Scientist: The target is a DUF4268 domain-containing protein from Moraxella: MKLVTLYIPKEKTESFHQWLCDKRNVNGEIKNLTNNPNDFLYIESFSNWIDELDKEDIYEIKSLVGDFSSFTIHWRNNHNLFMFLSEINEIYSFVIDNDNWQKKINTELMKLNFEEFDKWILGKSE

The starting design is a 64-residue minibinder: MMSYKELAEIVDEGAKNLSQARELYRIAAEQFAQVDEGDRRARRSYSNLLMKLDFSIMILKEQQ

Predicted complex (target, then binder):
């Protein structure tokens, strides 16, 4: 299973929680955003104890979105992730931190086509 | 001894059952404990690996 971290501006966090509830019919901290348990897309609203950021990462993220809240996303299907991030890009500013030491703000990330996105989200591109 | 790369590959494919997920977690946690506190990349790699395993354990428990 794969993991990315999503950073949302702090002042938008309550709105984002409400959007998830309304648009995706989900409640609580850990939600499957698909109707398919075998092809899941889970989002968790708080980092667990093992998702610690150092000062350099905090400064980088703050420079992009200001004060922020963190979410973790676990997924199996890269297309489902791409569609979800495209959807929230219409409403929210955010940063994605891939599992390969790279961060992209939503306006740069969502300029990628799916093939470019697929490589980047798996840590296979620059 | 299992390398980080070997652990990461298995975890990314997905643990097959709860017993395997728990064993991989134990191995990863032991290795994380040996990571130098100043080694930013290694600490973050193991933190992410442990998060994936913690989530896998939760999912596999719910499927029992």
């Amino acid at each position: 299973m794969k993991l990315v971290t999503l950073y949302i501006p702090k002042e938008k966090t309550e709105s984002f929680h409400q959007w998830l509830c309304d648009k995706r019919n989900v409640n609580g901290e850990i939600k499957n955003l698909t109707n398919n348990p075998n092809d899941f897309l889970y989002i968790e609203s708080f980092s667990n104890w093992i998702d610690e950021l150092d000062k350099e990462d905090i400064y980088e993220i703050k420079s992009l979105v200001g004060d922020f809240s963190s979410f973790t996303i676990h997924w199996r299907n890269n297309h489902n992730l791409f569609m979800f991030l495209s959807e929230i890009n219409e409403i929210y500013s955010f940063v994605i931190d891939n599992d390969n030491w790279q961060k992209k703000i939503n306006t740069e990330l969502m300029k990628l086509n799916f093939e470019e996105f697929d490589k980047w989200i798996l840590g296979k591109s620059e | 001894m299992m390398s980080y790369k070997e652990l990461a590959e298995i975890v990314d494919e997905g643990a097959k059952n709860l017993s395997q997920a728990r064993e991989l977690y134990r191995i990863a946690a032991e290795q994380f404990a040996q990571v130098d506190e100043g080694d930013r990349r290694a600490r973050r790699s193991y933190s992410n690996l442990l998060m994936k395993l913690d989530f896998s354990i939760m999912i596999l428990k719910e499927q029992q």

Colleague: All the structures and effects on binding here are computed predictions, not measurements.

Scientist: The first trial makes three substitutions in the binder's third helix. R40 forms a salt bridge with target D54, S47 has no steady contact, and F55 rests against target M1, F40, Y42 and H74. What happens to predicted binding if we go with R40G, S47H and F55V?

Colleague: It is predicted to improve, and this variant becomes the parent sequence. G40 gives up the salt bridge, H47 lies against target W49 and E52, and V55 keeps target M1, Y42 and H74 while binder I59 takes over target F40. The histidine's new packing may help, but the three effects can't be separated.

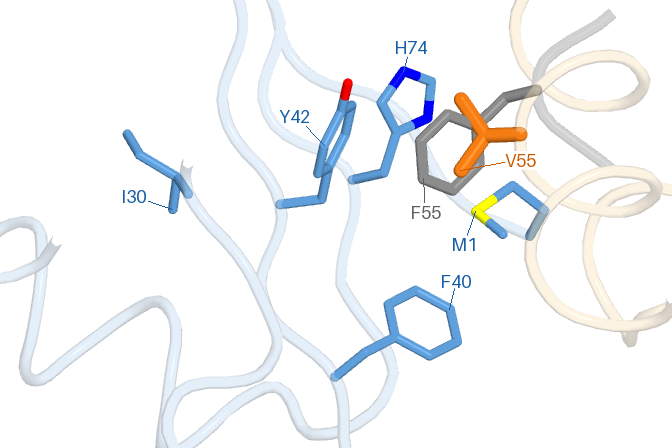
F55V beside target M1, F40, Y42 and H74, with the old side chain gray, the new one orange and target residues blue. These views use one predicted model apiece and draw its polar contacts as dashes; a bond that most other predictions lack is treated as absent in the text.

Scientist: Binder R43 grazes target E52, N48 touches target W49 and hydrogen-bonds to target D99, and I59 meets target F40. Is predicted binding lost with R43Q, N48G and I59V?

Colleague: Yes, it declines in the model, so the parent sequence stays. Q43 has no steady contact and G48 only brushes target L3 and W49, while V59 reaches target F40 and Y42. Losing the hydrogen bond to D99 is a plausible cause, though this trial doesn't isolate it.

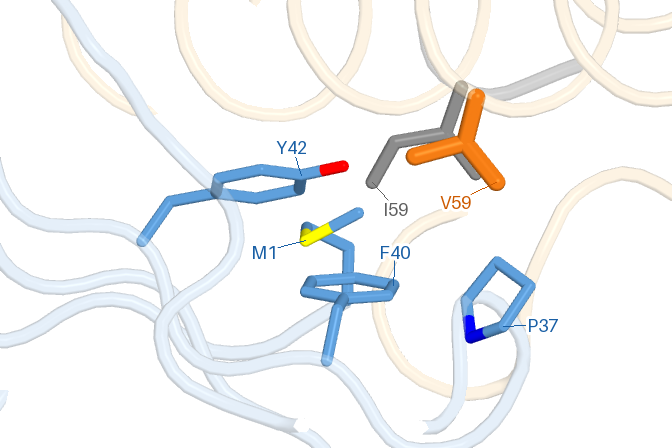
I59V near target M1, P37, F40 and Y42.

Scientist: Binder R44 lies along target L53 and W101 and forms a salt bridge with target D57. Would the R44A variant be predicted to bind less well than the parent sequence?

Colleague: Yes, weaker binding is predicted. A44 touches target E52 and W101 but no longer reaches L53, and binder R41 takes over the salt bridge. Alanine probably leaves too much of this largely nonpolar site empty.

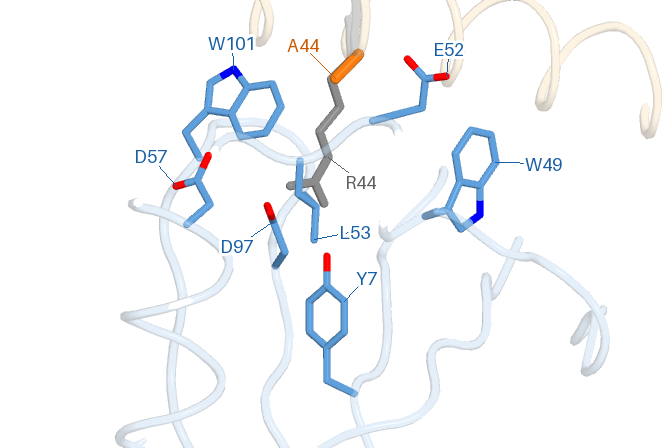
R44A among target W49, E52, L53, D57 and W101.

Scientist: E13, in the binder's first helix, just brushes target M1. Binder R43 grazes target E52, and H47 sits against target W49 and E52. Is combining E13Q, R43E and H47A harmful or helpful?

Colleague: Very harmful, apparently: the prediction no longer settles on a reliable bound arrangement, so there are no new contacts to read. Alanine may forfeit the histidine's packing, and E43 may repel target E52, but neither is tested alone.

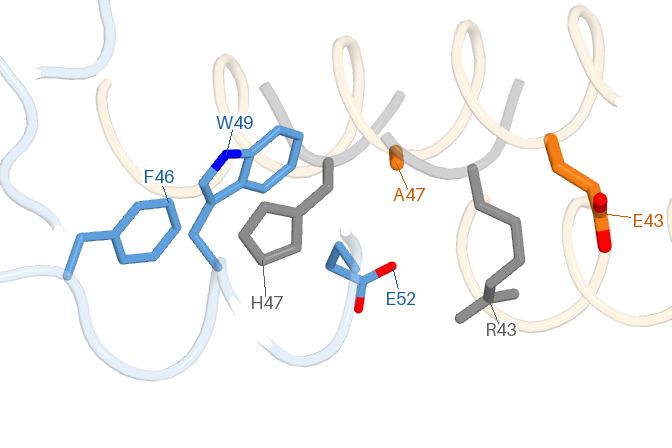
H47A and R43E near target F46, W49 and E52.

Scientist: Binder D12, also in the first helix, makes a backbone-to-backbone hydrogen bond with target M1. What is the net effect on predicted binding of D12N?

Colleague: Essentially none is predicted, and the parent sequence keeps D12. N12 makes the same hydrogen bond, presumably because that bond doesn't involve the side chain.

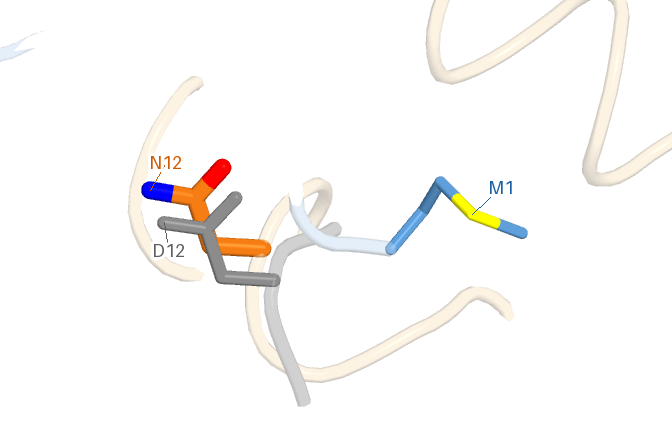
D12N beside target M1.

Scientist: Back on the third helix, binder R41 leans on target W101. Does R41D leave the predicted affinity intact?

Colleague: No, predicted affinity drops sharply, and the binder can't be placed with confidence. Arginine can lay its long, positive side chain over a tryptophan ring. Aspartate is short and negative, so it probably loses that contact and may also repel nearby target D54.

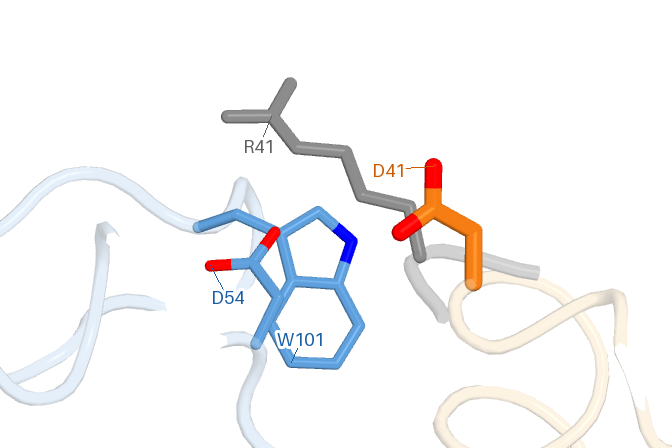
R41D near target D54 and W101.

Scientist: Binder M51, on the same helix, nestles among target L3, F46, W49 and T72. What happens in the prediction if we go with M51F?

Colleague: Modelled binding gets weaker. F51 keeps target L3 and T72 but loses F46 and W49. A rigid ring seems to fit this space less well than a flexible chain, even though both are hydrophobic.

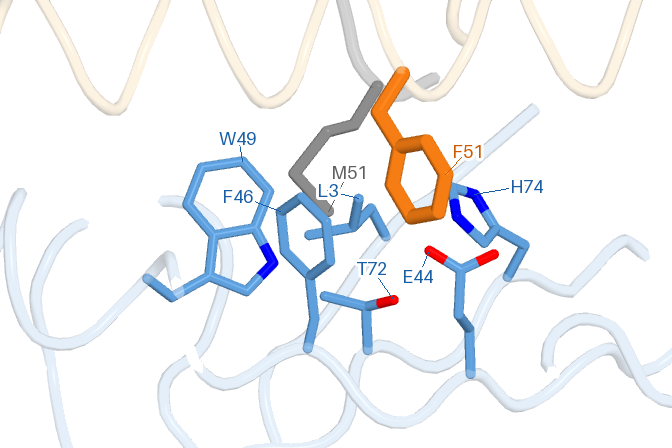
M51F among target L3, F46, W49 and T72.

Scientist: Returning to binder R41 and its contact with target W101, is predicted binding lost with R41S?

Colleague: Yes, it declines steeply in the model, again with no dependable placement. Serine is uncharged, so repulsion alone can't explain both this and the aspartate result. Losing arginine's reach, its positive charge or both is the likelier common cause.

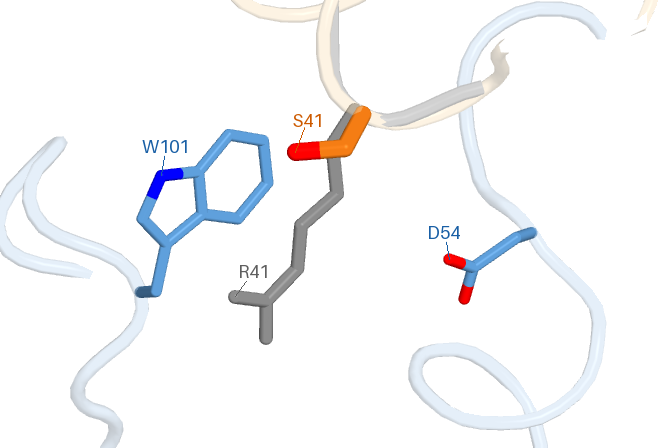
R41S laid onto the earlier design's pose, near target D54 and W101.

Scientist: Binder I59, toward the end of the third helix, touches target F40. Would the I59A variant be expected to bind less well?

Colleague: No, comparable binding is expected, and the parent sequence keeps I59. A59 has no lasting contact, while binder R41 gains salt bridges to target D54 and D57. Either the F40 contact contributes little or those bridges make up for it.

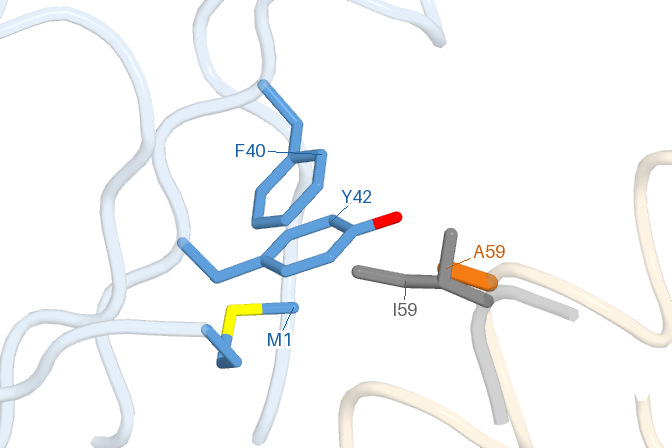
I59A near target M1, F40 and Y42.

Scientist: Binder N48 sits against target W49 and D99, hydrogen-bonding to the latter. Is N48Y harmful or helpful?

Colleague: Harmful, according to the prediction. Y48 instead touches target L3 and hydrogen-bonds to target T5. The variant carrying G48 also lost the D99 bond and fared worse, which suggests that a compact amide suits this spot.

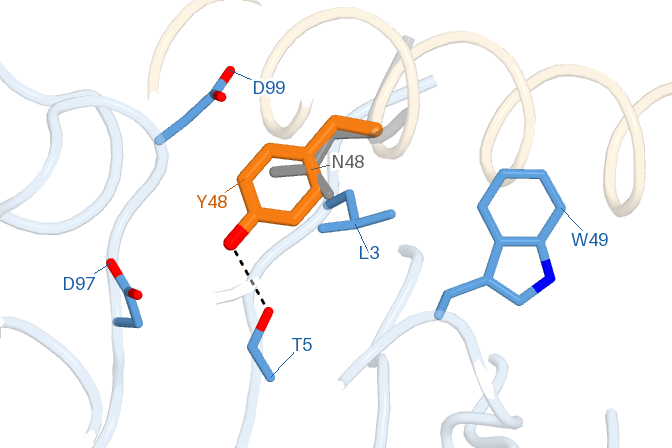
N48Y among target L3, T5, W49 and D99.

Scientist: R41Q again replaces the binder arginine that rests on target W101. What is the net effect on predicted binding?

Colleague: A net loss is predicted, though a smaller one than with aspartate or serine. Q41 still reaches W101. Together, these substitutions suggest that length preserves the contact, while positive charge adds something beside the ring and the acidic target residues D54 and D57.

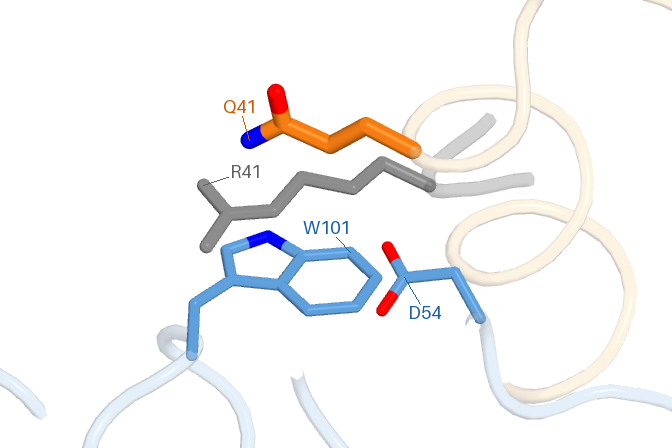
R41Q near target D54 and W101.

Scientist: Binder V55 is tucked against target M1, Y42 and H74. Does V55T leave the predicted affinity intact?

Colleague: No, computed affinity drops. T55 touches the same residues, so its contacts don't explain the loss. Threonine has nearly valine's shape, but its hydroxyl may be costly to bury without a hydrogen-bond partner.

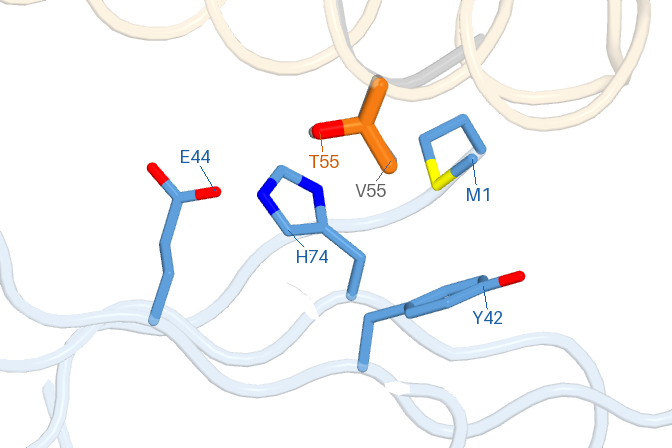
V55T beside target M1, Y42 and H74.

Scientist: Take binder M51 again, among target L3, F46, W49 and T72. What happens to predicted binding if we go with M51R?

Colleague: Nothing really; the prediction is roughly unchanged, and M51 stays. R51 loses target L3 and T72, but keeps F46 and W49 and forms a salt bridge with target E52. Its flexible chain apparently trades some packing for a charge pair.

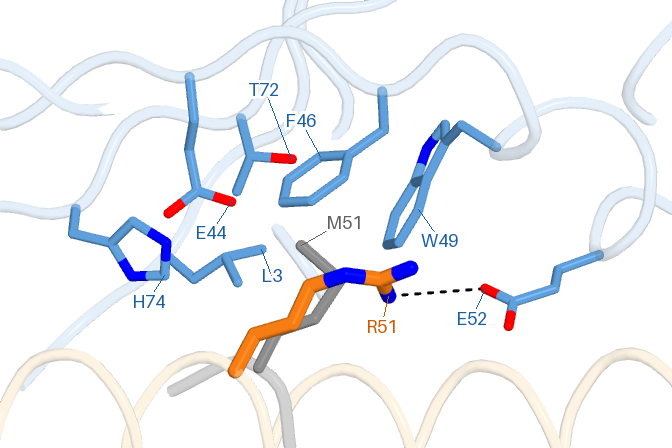
M51R among target L3, F46, W49, E52 and T72.

Scientist: Binder R44 still touches target L53 and W101 and pairs with target D57. Is predicted binding lost with R44F?

Colleague: No, a gain is predicted, and R44F joins the parent sequence. The ring settles among target T5, F46, W49, I50, L53 and W101, while binder R41 picks up the salt bridge to D57. This looks like a hydrophobic pocket that phenylalanine fills well, arginine partly and alanine poorly.

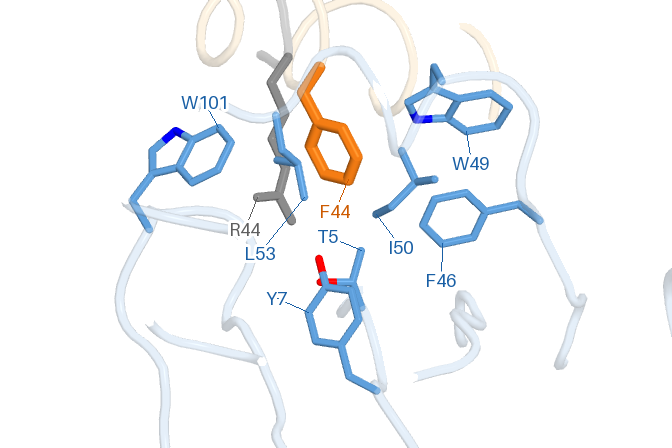
R44F among target T5, F46, W49, I50, L53 and W101.

Scientist: In this parent sequence, binder D12 keeps its backbone bond to target M1, touches target K2 and lies close to the similarly charged target D99. Would the D12N variant be predicted to bind less well?

Colleague: No, better binding is predicted, and N12 is carried forward. The backbone bond survives, while the K2 contact and the like-charge pairing disappear. The earlier parent sequence lacked that close approach to D99, which may be why the same substitution made no difference there.

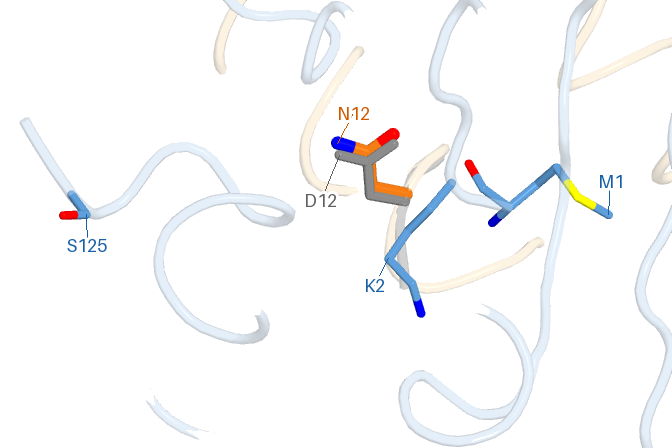
D12N near target M1, K2 and S125.

Scientist: Binder K52, on the third helix, runs along target M1 and L3 and forms a salt bridge with target D99. Is K52H harmful or helpful?

Colleague: Very harmful, the prediction says. H52 touches target M1, K2, L3 and H74 and hydrogen-bonds to the M1 backbone, but the salt bridge is gone. Binder N48 also loses its hydrogen bonds to target W49 and D99, and binder F44 loses target I50. The new contacts probably can't replace the polar network that a long, charged lysine supports.

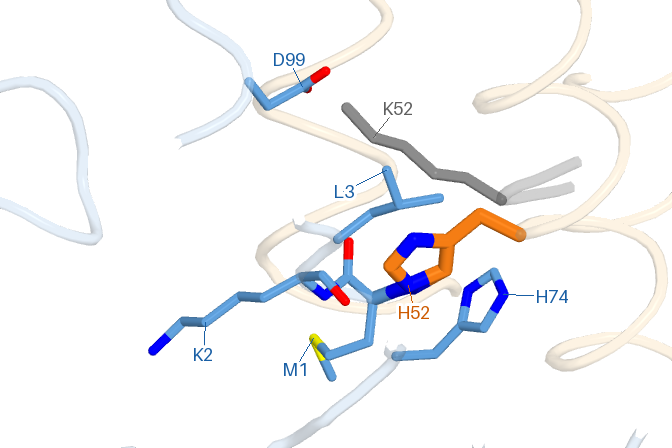
K52H among target M1, K2, L3, H74 and D99.

Scientist: S19 and F32, in the binder's second helix, have no steady target contact, and binder M51 now touches target L3 and W49. What is the net effect on predicted binding of S19D, F32L and M51A together?

Colleague: A net gain is predicted, and all three are kept. D19 and L32 make no steady contact either, A51 retains only target W49, and binder F44 adds target E52. The contacts don't clearly explain the gain. Less bulk at position 51 might let the helix settle, but the other substitutions could matter as much.

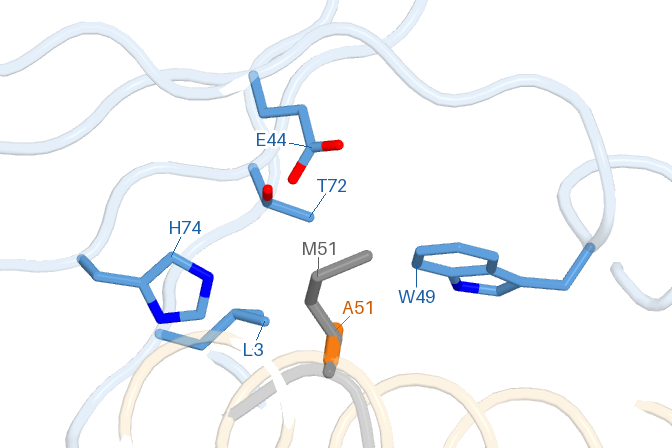
M51A near target L3, W49, T72 and H74.

Scientist: Which design is best overall?

Colleague: The one carrying D12N, S19D, F32L, R40G, R44F, S47H, M51A and F55V. It has a confidently modelled interface and is predicted to bind far better than the starting design: MMSYKELAEIVNEGAKNLDQARELYRIAAEQLAQVDEGDGRARFSYHNLLAKLDVSIMILKEQQ

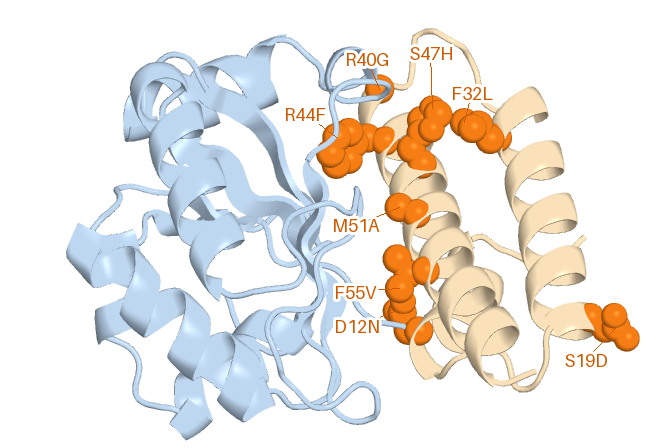
The final complex, with the target pale blue, the binder pale orange and side chains that differ from the start as orange spheres.

Scientist: So what does this target want from a binder?

Colleague: The predictions favor an interface carried by the binder's third helix. At position 44 they favor a large hydrophobic ring for the pocket around target F46, W49, I50, L53 and W101. Beside it, a long, positive R41 covers target W101 and pairs with target D57, while binder N48 and K52 hold target D99 through a hydrogen bond and a salt bridge.

They also favor nonpolar valine at binder position 55, against target M1, Y42 and H74, and possibly histidine at 47, against target W49, though that was only changed alongside other substitutions. In the first helix, binder V11 and N12 hold target M1 through their backbones, with a neutral side chain preferred at 12 when target D99 is close. Binder positions 51 and 59 are more forgiving.

The predictions argue against short or uncharged replacements for R41, alanine at 44, a bulky ring at 48 or 51, histidine at 52 and threonine's hydroxyl at 55.